A phenylalanine on a helix of 4-hydroxybenzoyl-CoA thioesterase, from Alphaproteobacteria, is the landmark of the site considered here. It lies between two acidic residues, beside a run of small ones and near a strand. The binder is a 65-residue minibinder. The structures and binding effects that follow are plausible, but all are computed and none has been measured.

Target sequence: MLKLTREIRIEWGHCDPARIVYNPNYYHWMEGGLLELFFAAGHDMAPIMKKDEAFRGTPLVRGDAVFKAPARLGDLIVHYITVSRWGRTSFDVAHHFTLGDTTLLEATQTRVWARAHPENPNGIIPVEIPENVKAALSSDISIHQSLHQETVHNPV

Starting binder sequence: MLEKVEEILKTAESEQQAIYLIMVLAVKSKDEKEREELMKIANSLQRKYKKEKGLPYYPLEVEPN

Predicted complex (target, then binder):
Amino acid sequence: MLKLTREIRIEWGHCDPARIVYNPNYYHWMEGGLLELFFAAGHDMAPIMKKDEAFRGTPLVRGDAVFKAPARLGDLIVHYITVSRWGRTSFDVAHHFTLGDTTLLEATQTRVWARAHPENPNGIIPVEIPENVKAALSSDISIHQSLHQETVHNPV
Amino acid sequence: MLEKVEEILKTAESEQQAIYLIMVLAVKSKDEKEREELMKIANSLQRKYKKEKGLPYYPLEVEPN
């Protein structure tokens, strides 16, 4: 399976007043990480949605998360992302956040490959996941990113 | 190596697919210099793409599982 890891430096803006990560940020990272997993597989979801007016992305239909330990200001945490199960129209995304050897959070999110409902423009319908998407996300490759070393342009 | 990259750039259905296919070539390469050059190309394309979309650029590093 294609595996994405993302290093995240915990900064002041991620924390509550007790200097512990504010839990909604984990969900922000899970969303952004999934988009990057698809990006790394050759599938940037935003342009696809613009070009195919009937495509509705991969809506979250259910998820669970187990919060095992806090992360604090200054910690360097690692977010692991992979597809853990393929169904016909649905798939599971496994998320793990770690600080060194310590597990901070484990989560599984079930999503669907969705298109606009044919008779209701505000509705969605799950459809079969394209084989080329499944093949790319099933590649035996590990990809790593560091989010705390952003470079806006190449410093020549 | 450059012939494979040029073929990918001509035939890929999207810039993202091209970046992905170049990364696949890099992982399959047994030559570390070739892998580094392929990843430099892939990251250069990703940087350009992210800049055009107004998105943050974070370099990709790859290895086989």
């Amino acid at each position: 399976m294609l595996k994405l890891t993302r290093e995240i430096r915990i900064e002041w803006g991620h924390c509550d007043p007790a200097r512990i990560v504010y839990n909604p940020n984990y969900y922000h990272w899970m969303e952004g990480g999934l988009l990057e997993l698809f990006f790394a597989a050759g599938h940037d979801m935003a342009p696809i949605m613009k070009k195919d007016e009937a495509f509705r992305g991969t809506p979250l239909v259910r998820g669970d998360a187990v919060f095992k330990a806090p992360a604090r200001l200054g910690d360097l945490i690692v977010h692991y992302i992979t597809v853990s199960r393929w169904g016909r129209t649905s798939f599971d995304v496994a998320h793990h956040f770690t600080l060194g050897d310590t597990t901070l959070l484990e989560a599984t999110q079930t999503r669907v490959w969705a298109r606009a409902h044919p008779e209701n423009p505000n509705g969605i319908i799950p459809v079969e996941i394209p084989e080329n998407v499944k093949a790319a996300l099933s590649s035996d490759i590990s990809i790593h990113q560091s989010l705390h070393q952003e470079t806006v342009h190449n410093p020549v | 190596m450059l012939e494979k990259v040029e073929e990918i750039l001509k035939t890929a259905e999207s810039e993202q697919q091209a970046i992905y296919l170049i990364m696949v070539l890099a992982v399959k390469s047994k030559d570390e210099k070739e892998r580094e050059e392929l990843m430099k190309i892939a990251n250069s394309l990703q940087r350009k793409y992210k800049k055009e979309k107004g998105l943050p650029y974070y370099p990709l590093e790859v290895e086989p599982n």

In the starting design, binder residues Gln16, Gln46, Tyr49 and Lys50 surround that phenylalanine, target Phe39. The binder's second helix lies across target Ala40, Ala41 and Gly42, and its tail follows the target strand from Asp140 to Gln145. Each variant makes one mutation in the best design so far and is compared with it.

Mutating lysine 50 to histidine decreases predicted affinity sharply. Lys50, on the binder's third helix, forms a salt bridge with target Glu36 and rests against Phe39. Histidine is shorter and mostly uncharged, so it probably cannot replace that pairing, although the variant's position on the target is too uncertain to inspect.

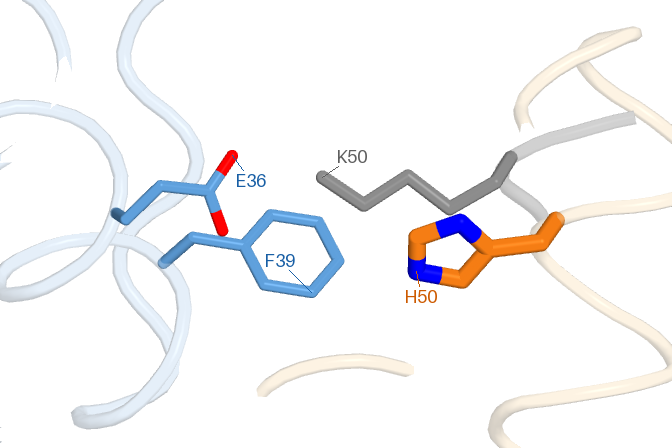
Lysine 50 to histidine near target Glu36 and Phe39, with the old side chain gray, the new one orange and target residues blue. Dashes in these pictures mark polar contacts in a single prediction; only those that persist from model to model count as bonds in the text.

Changing proline 64 to lysine leaves predicted affinity about the same. Either tail residue only grazes target Asp140, and the added charge forms no salt bridge. Binder Tyr58 loses its backbone hydrogen bond to target Gln145 at no evident cost.

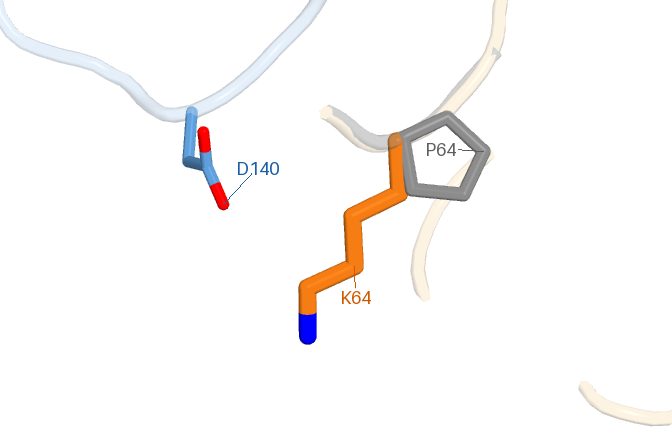
Proline 64 to lysine, beside target Asp140.

The mutation of methionine 23 to phenylalanine is expected to hurt. Met23 reaches from the second helix to target Ala40 and Ile143. A rigid ring may not fit where the flexible chain does, but no reliable model of the complex is available to confirm this.

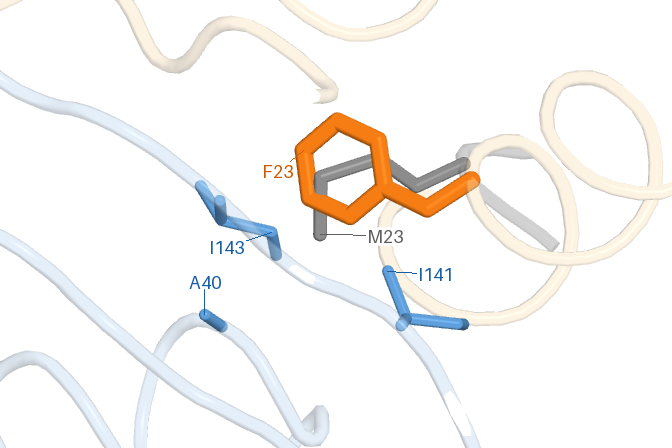
Methionine 23 to phenylalanine, with target Ala40, Ile141 and Ile143.

Tyrosine 57 to asparagine makes little predicted difference. This loop tyrosine only brushes target Glu150 and Thr151, and asparagine makes no lasting contact. Some packing by binder Tyr20, Met23 and Leu60 also lapses, apparently without consequence.

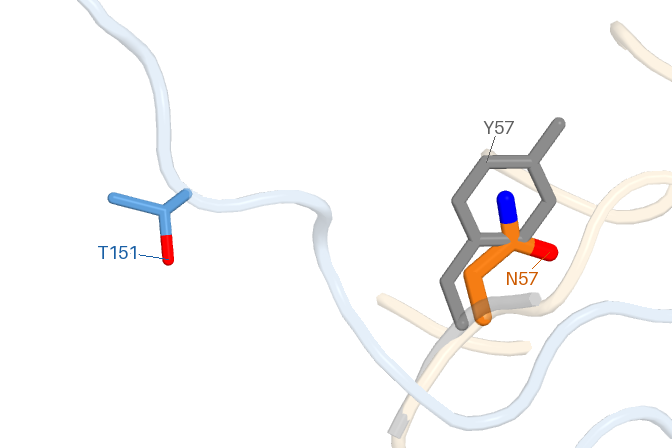
Tyrosine 57 to asparagine, near target Thr151.

With glutamine 17 to arginine, predicted affinity holds steady. The glutamine, on the second helix, skims target Gly42, and arginine skims Ala41 as well. Neither target residue offers a charge for it to pair with.

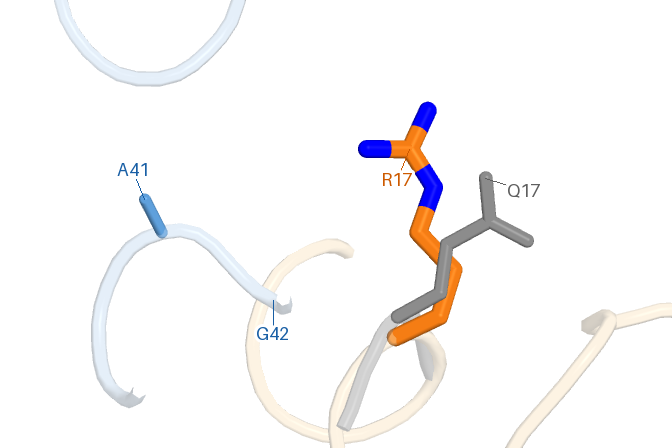
Glutamine 17 to arginine, alongside target Ala41 and Gly42.

Mutating tyrosine 20 to phenylalanine increases predicted affinity, and this variant becomes the best design so far. Tyr20, on the second helix, covers target Ala41, Gly42 and Ala136 and hydrogen bonds to Ser139. Phenylalanine gives up that bond but stays against both alanines, which suggests that this largely nonpolar patch prefers a ring without a hydroxyl. Contacts also shift elsewhere and may contribute: binder Val24 now meets target Ile141, for example, while binder Met23 leaves target Ala40.

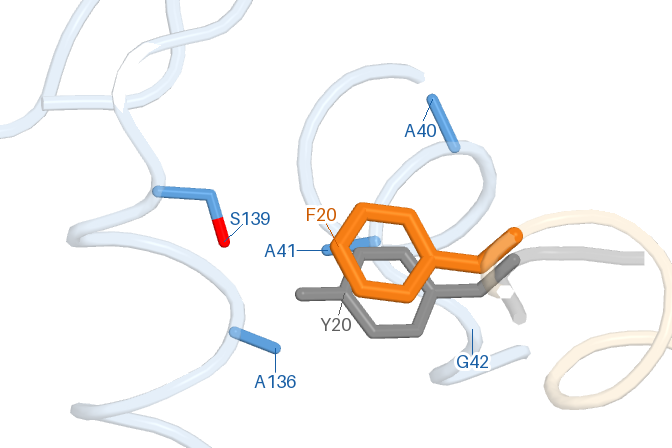
Tyrosine 20 to phenylalanine, among target Ala40, Ala41, Gly42, Ala136 and Ser139.

Glutamine 46 to alanine is expected to help greatly, and it is carried forward with Phe20. In the Phe20 design, this third-helix glutamine hardly touches target Phe39, whereas alanine sits against the ring. Binder Ile19 also reaches Phe39, and binder Gln16 and Met23 regain target Asp44 and Ala40, respectively. A likely reading is that removing a long polar side chain lets both helices settle around the ring, so that a smaller residue gives better packing.

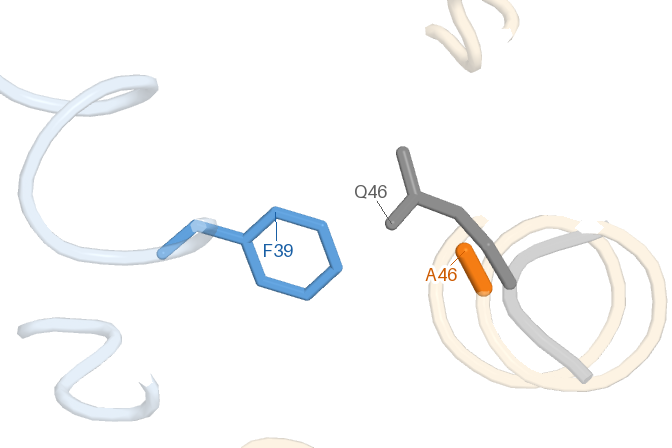
Glutamine 46 to alanine, next to target Phe39.

Predicted affinity scarcely moves on changing valine 27 to serine. Both side chains contact target Ile141 from the second helix, and binder Phe20 gains a contact with target Ala40. The position does not seem to require a hydrophobic residue.

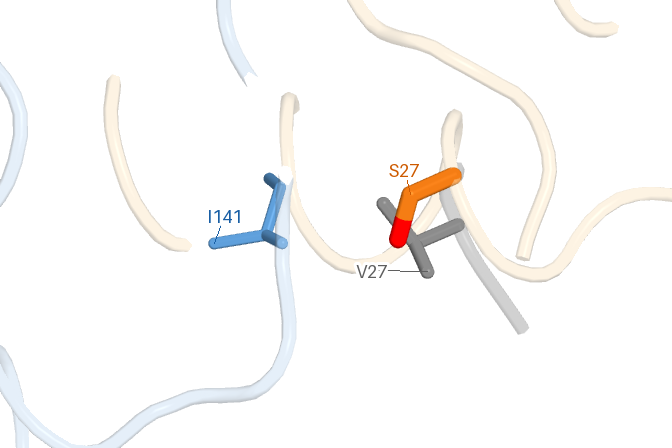
Valine 27 to serine, with target Ile141.

Lysine 50 to glutamine brings a large decrease in predicted affinity. The salt bridge to target Glu36 and the contact with Phe39 both disappear, and glutamine finds no stable partner. Binder Ile19 and Met23 also lose their hold on the target helix. A neutral amide appears unable to anchor this region as the charged lysine does.

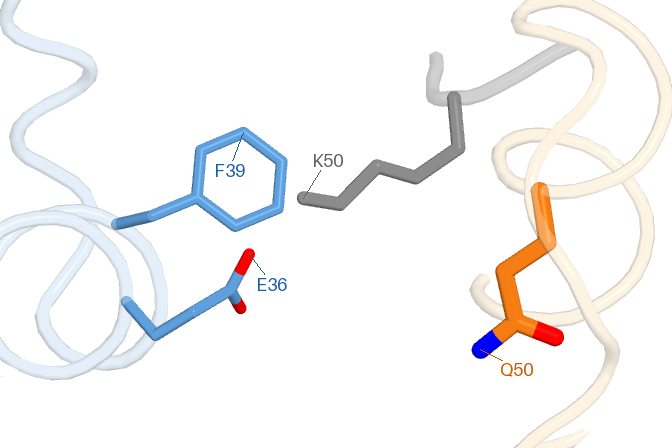
Lysine 50 to glutamine, near target Glu36 and Phe39.

The mutation of leucine 60 to phenylalanine is expected to be neutral. Leu60, in the tail, lies against target Ile143 and Gln145. The ring keeps these contacts and extends to target Glu36, Phe39 and Ala40, while binder Ile19 loses Phe39. Touching more residues does not by itself improve a design.

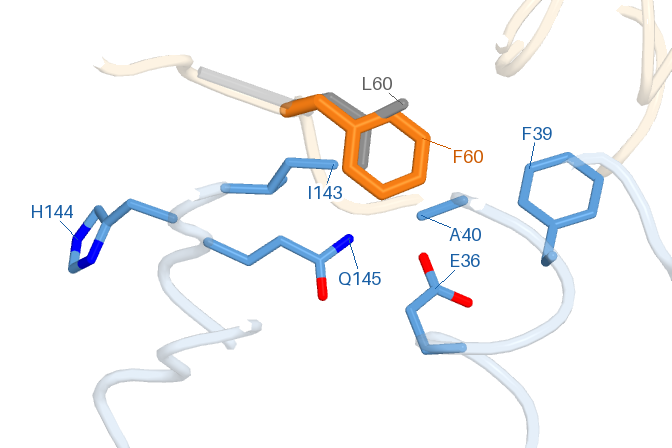
Leucine 60 to phenylalanine, among target Glu36, Phe39, Ala40, Ile143 and Gln145.

Changing glutamine 16 to isoleucine leaves predicted affinity much as it is. From the second helix, isoleucine keeps the glutamine's contacts with target Phe39, Gly42 and Asp44 and adds His43. Binder Ile19 again loses Phe39, so the gain and loss may cancel.

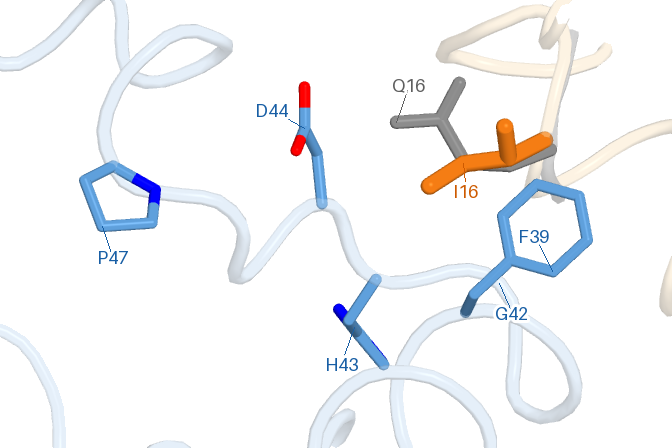
Glutamine 16 to isoleucine, with target Phe39, Gly42, His43 and Asp44.

Phenylalanine 20 to isoleucine is expected to hurt badly. In the best design so far, the ring spans target Ala41, Ala136 and Ser139. Isoleucine reaches only Ala40 and Ala41, and binder Met23 slips off Ala40. Hydrophobicity alone seems insufficient, probably because a short, branched side chain cannot bridge the two target segments.

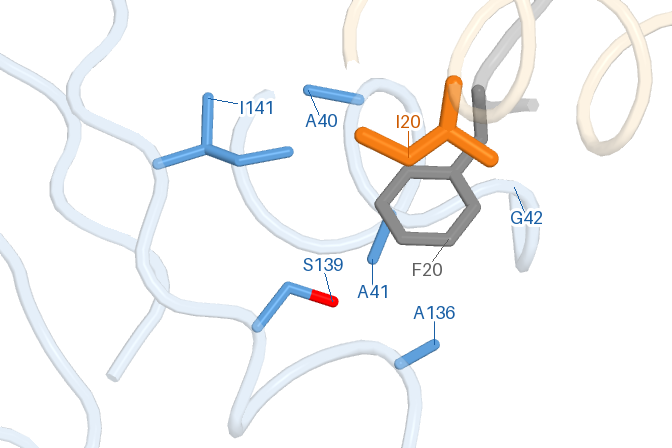
Phenylalanine 20 to isoleucine, among target Ala40, Ala41, Ala136 and Ser139.

Mutating glutamate 61 to alanine has no appreciable effect on predicted affinity. This tail residue hydrogen bonds to target His144 backbone to backbone, and alanine does the same. Such pairing along a strand uses main-chain atoms, which would explain why the side chain is dispensable.

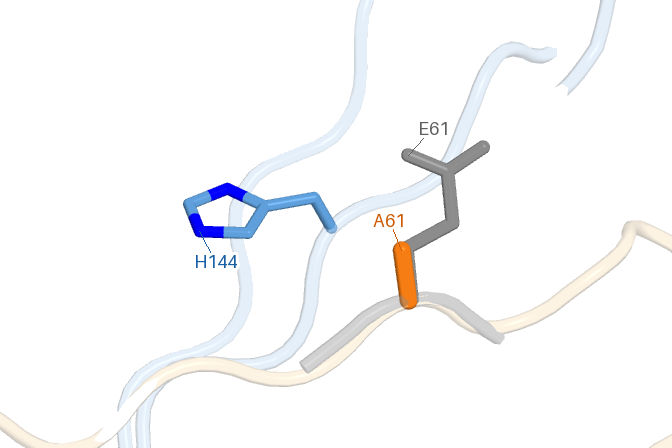
Glutamate 61 to alanine, beside target His144.

With methionine 23 to arginine, predicted affinity decreases steeply. The contacts with target Ala40 and Ile143 vanish, and arginine settles on nothing in their place. Binder Ile19 and Ala46 also come away from target Phe39. A bulky, charged group is costly to bury on a nonpolar surface, and it plausibly disturbs the neighboring packing.

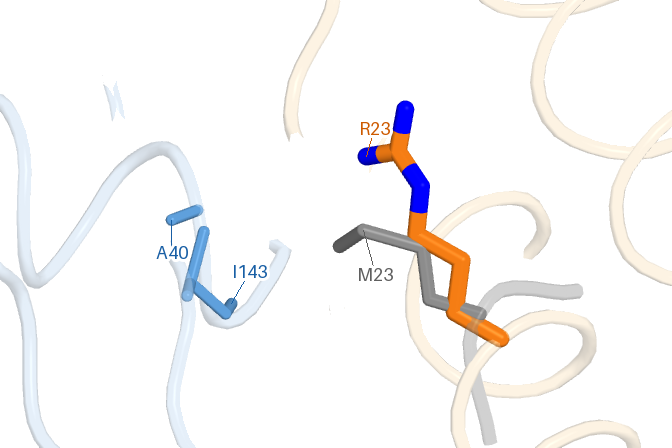
Methionine 23 to arginine, with target Ala40 and Ile143.

Trimming leucine 60 to alanine is expected to hurt. Where leucine fits against target Ile143 and Gln145, alanine only grazes the strand, and binder Met23 loses Ile143 too. Since phenylalanine is tolerated here, the position appears to need enough bulk to fill the space.

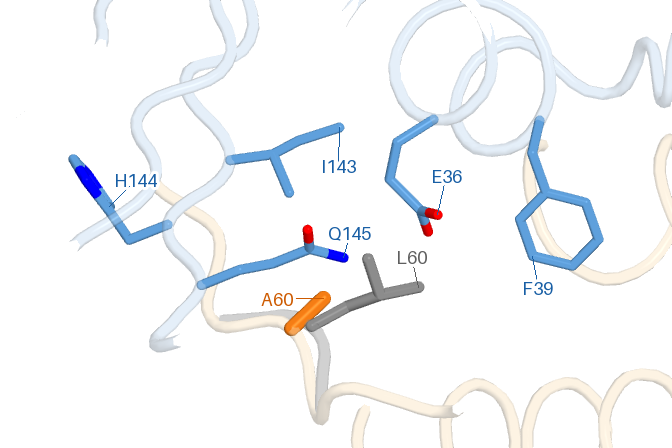
Leucine 60 to alanine, near target Ile143, His144 and Gln145.

Predicted affinity is essentially unchanged by tyrosine 58 to isoleucine. Both loop residues make a backbone hydrogen bond to target Gln145 and lean on Gln145 and Leu147. Neither the ring nor its hydroxyl seems necessary.

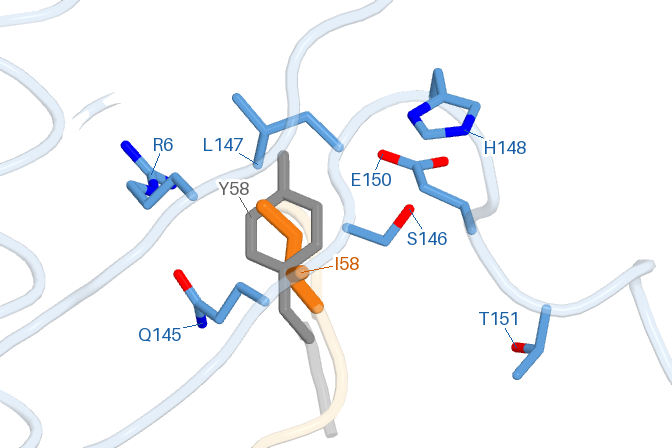
Tyrosine 58 to isoleucine, alongside target Gln145, Ser146 and Leu147.

Methionine 23 to isoleucine is expected neither to help nor to hurt. Isoleucine trades the methionine's packing against target Ala40 and Ile143 for light touches on Ala40 and Ile141, so the contacts do not explain the tolerance. Set beside phenylalanine and arginine, the result suggests that moderate size and nonpolar character matter most here.

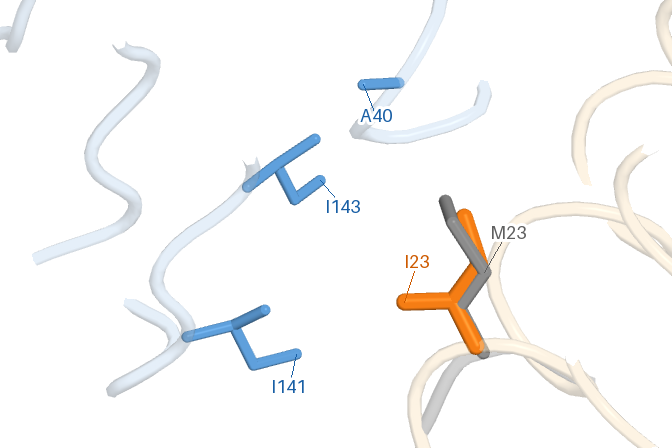
Methionine 23 to isoleucine, with target Ala40, Ile141 and Ile143.

Changing glutamine 16 to serine increases predicted affinity, and the mutation joins Phe20 and Ala46 in the best design so far. Like glutamine, serine contacts target Phe39 and Gly42, but it also hydrogen bonds to the backbone of Gly42 and Asp44. Its short side chain seems to place a hydroxyl just where this target loop can use one, something isoleucine cannot offer. Binder Phe20 also gains contact with Gly42.

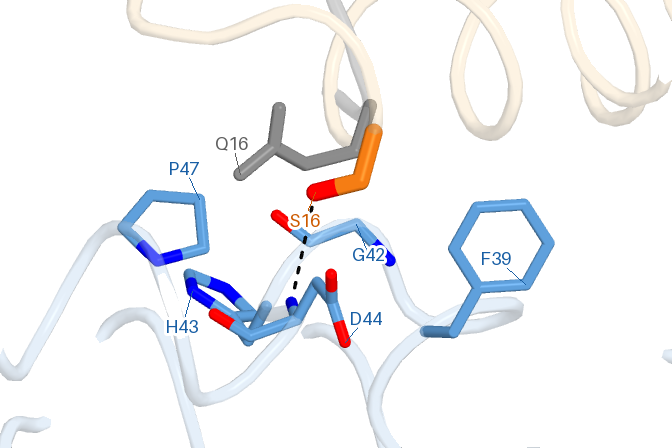
Glutamine 16 to serine, with target Phe39, Gly42, His43 and Asp44.

Lysine 50 to tyrosine decreases predicted affinity. Tyrosine still lies against target Phe39, but a hydrogen bond replaces the salt bridge to Glu36, and binder Ala46 loses its contact with Phe39. Together with histidine and glutamine, this points to a need for a positive charge on a long, slender side chain.

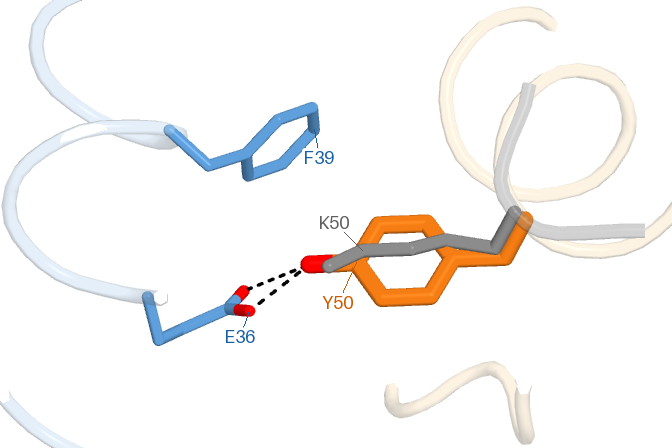
Lysine 50 to tyrosine, near target Glu36 and Phe39.

The best design overall carries three mutations: glutamine 16 to serine, tyrosine 20 to phenylalanine and glutamine 46 to alanine. Its predicted affinity is far higher than that of the starting design, and its interface is modelled with confidence.

Final binder sequence: MLEKVEEILKTAESESQAIFLIMVLAVKSKDEKEREELMKIANSLARKYKKEKGLPYYPLEVEPN

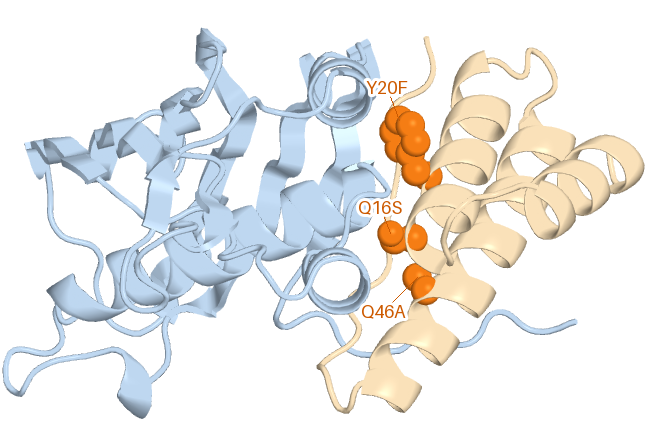
The whole final complex, with the target pale blue, the binder pale orange and the mutated side chains Ser16, Phe20 and Ala46 as orange spheres.

The predictions favor a binder that closes around target Phe39, with a small alanine at binder position 46, Ile19 and Tyr49 alongside, and a lysine at 50 that touches the ring while pairing with target Glu36. On the second helix, they favor serine at 16 to bond with the target loop's backbone, phenylalanine at 20 to span target Ala41 and Ala136, and a medium-sized nonpolar residue at 23. In the tail, they favor backbone pairing with the target strand and a substantial hydrophobic side chain at 60.

Binder positions 17, 27, 57, 58, 61 and 64 each tolerate the one replacement tried. The changes to avoid, all expected to hurt, are removing the charge at 50, placing an aromatic ring or arginine at 23, exchanging the ring at 20 for a branched chain, and shrinking 60 to alanine.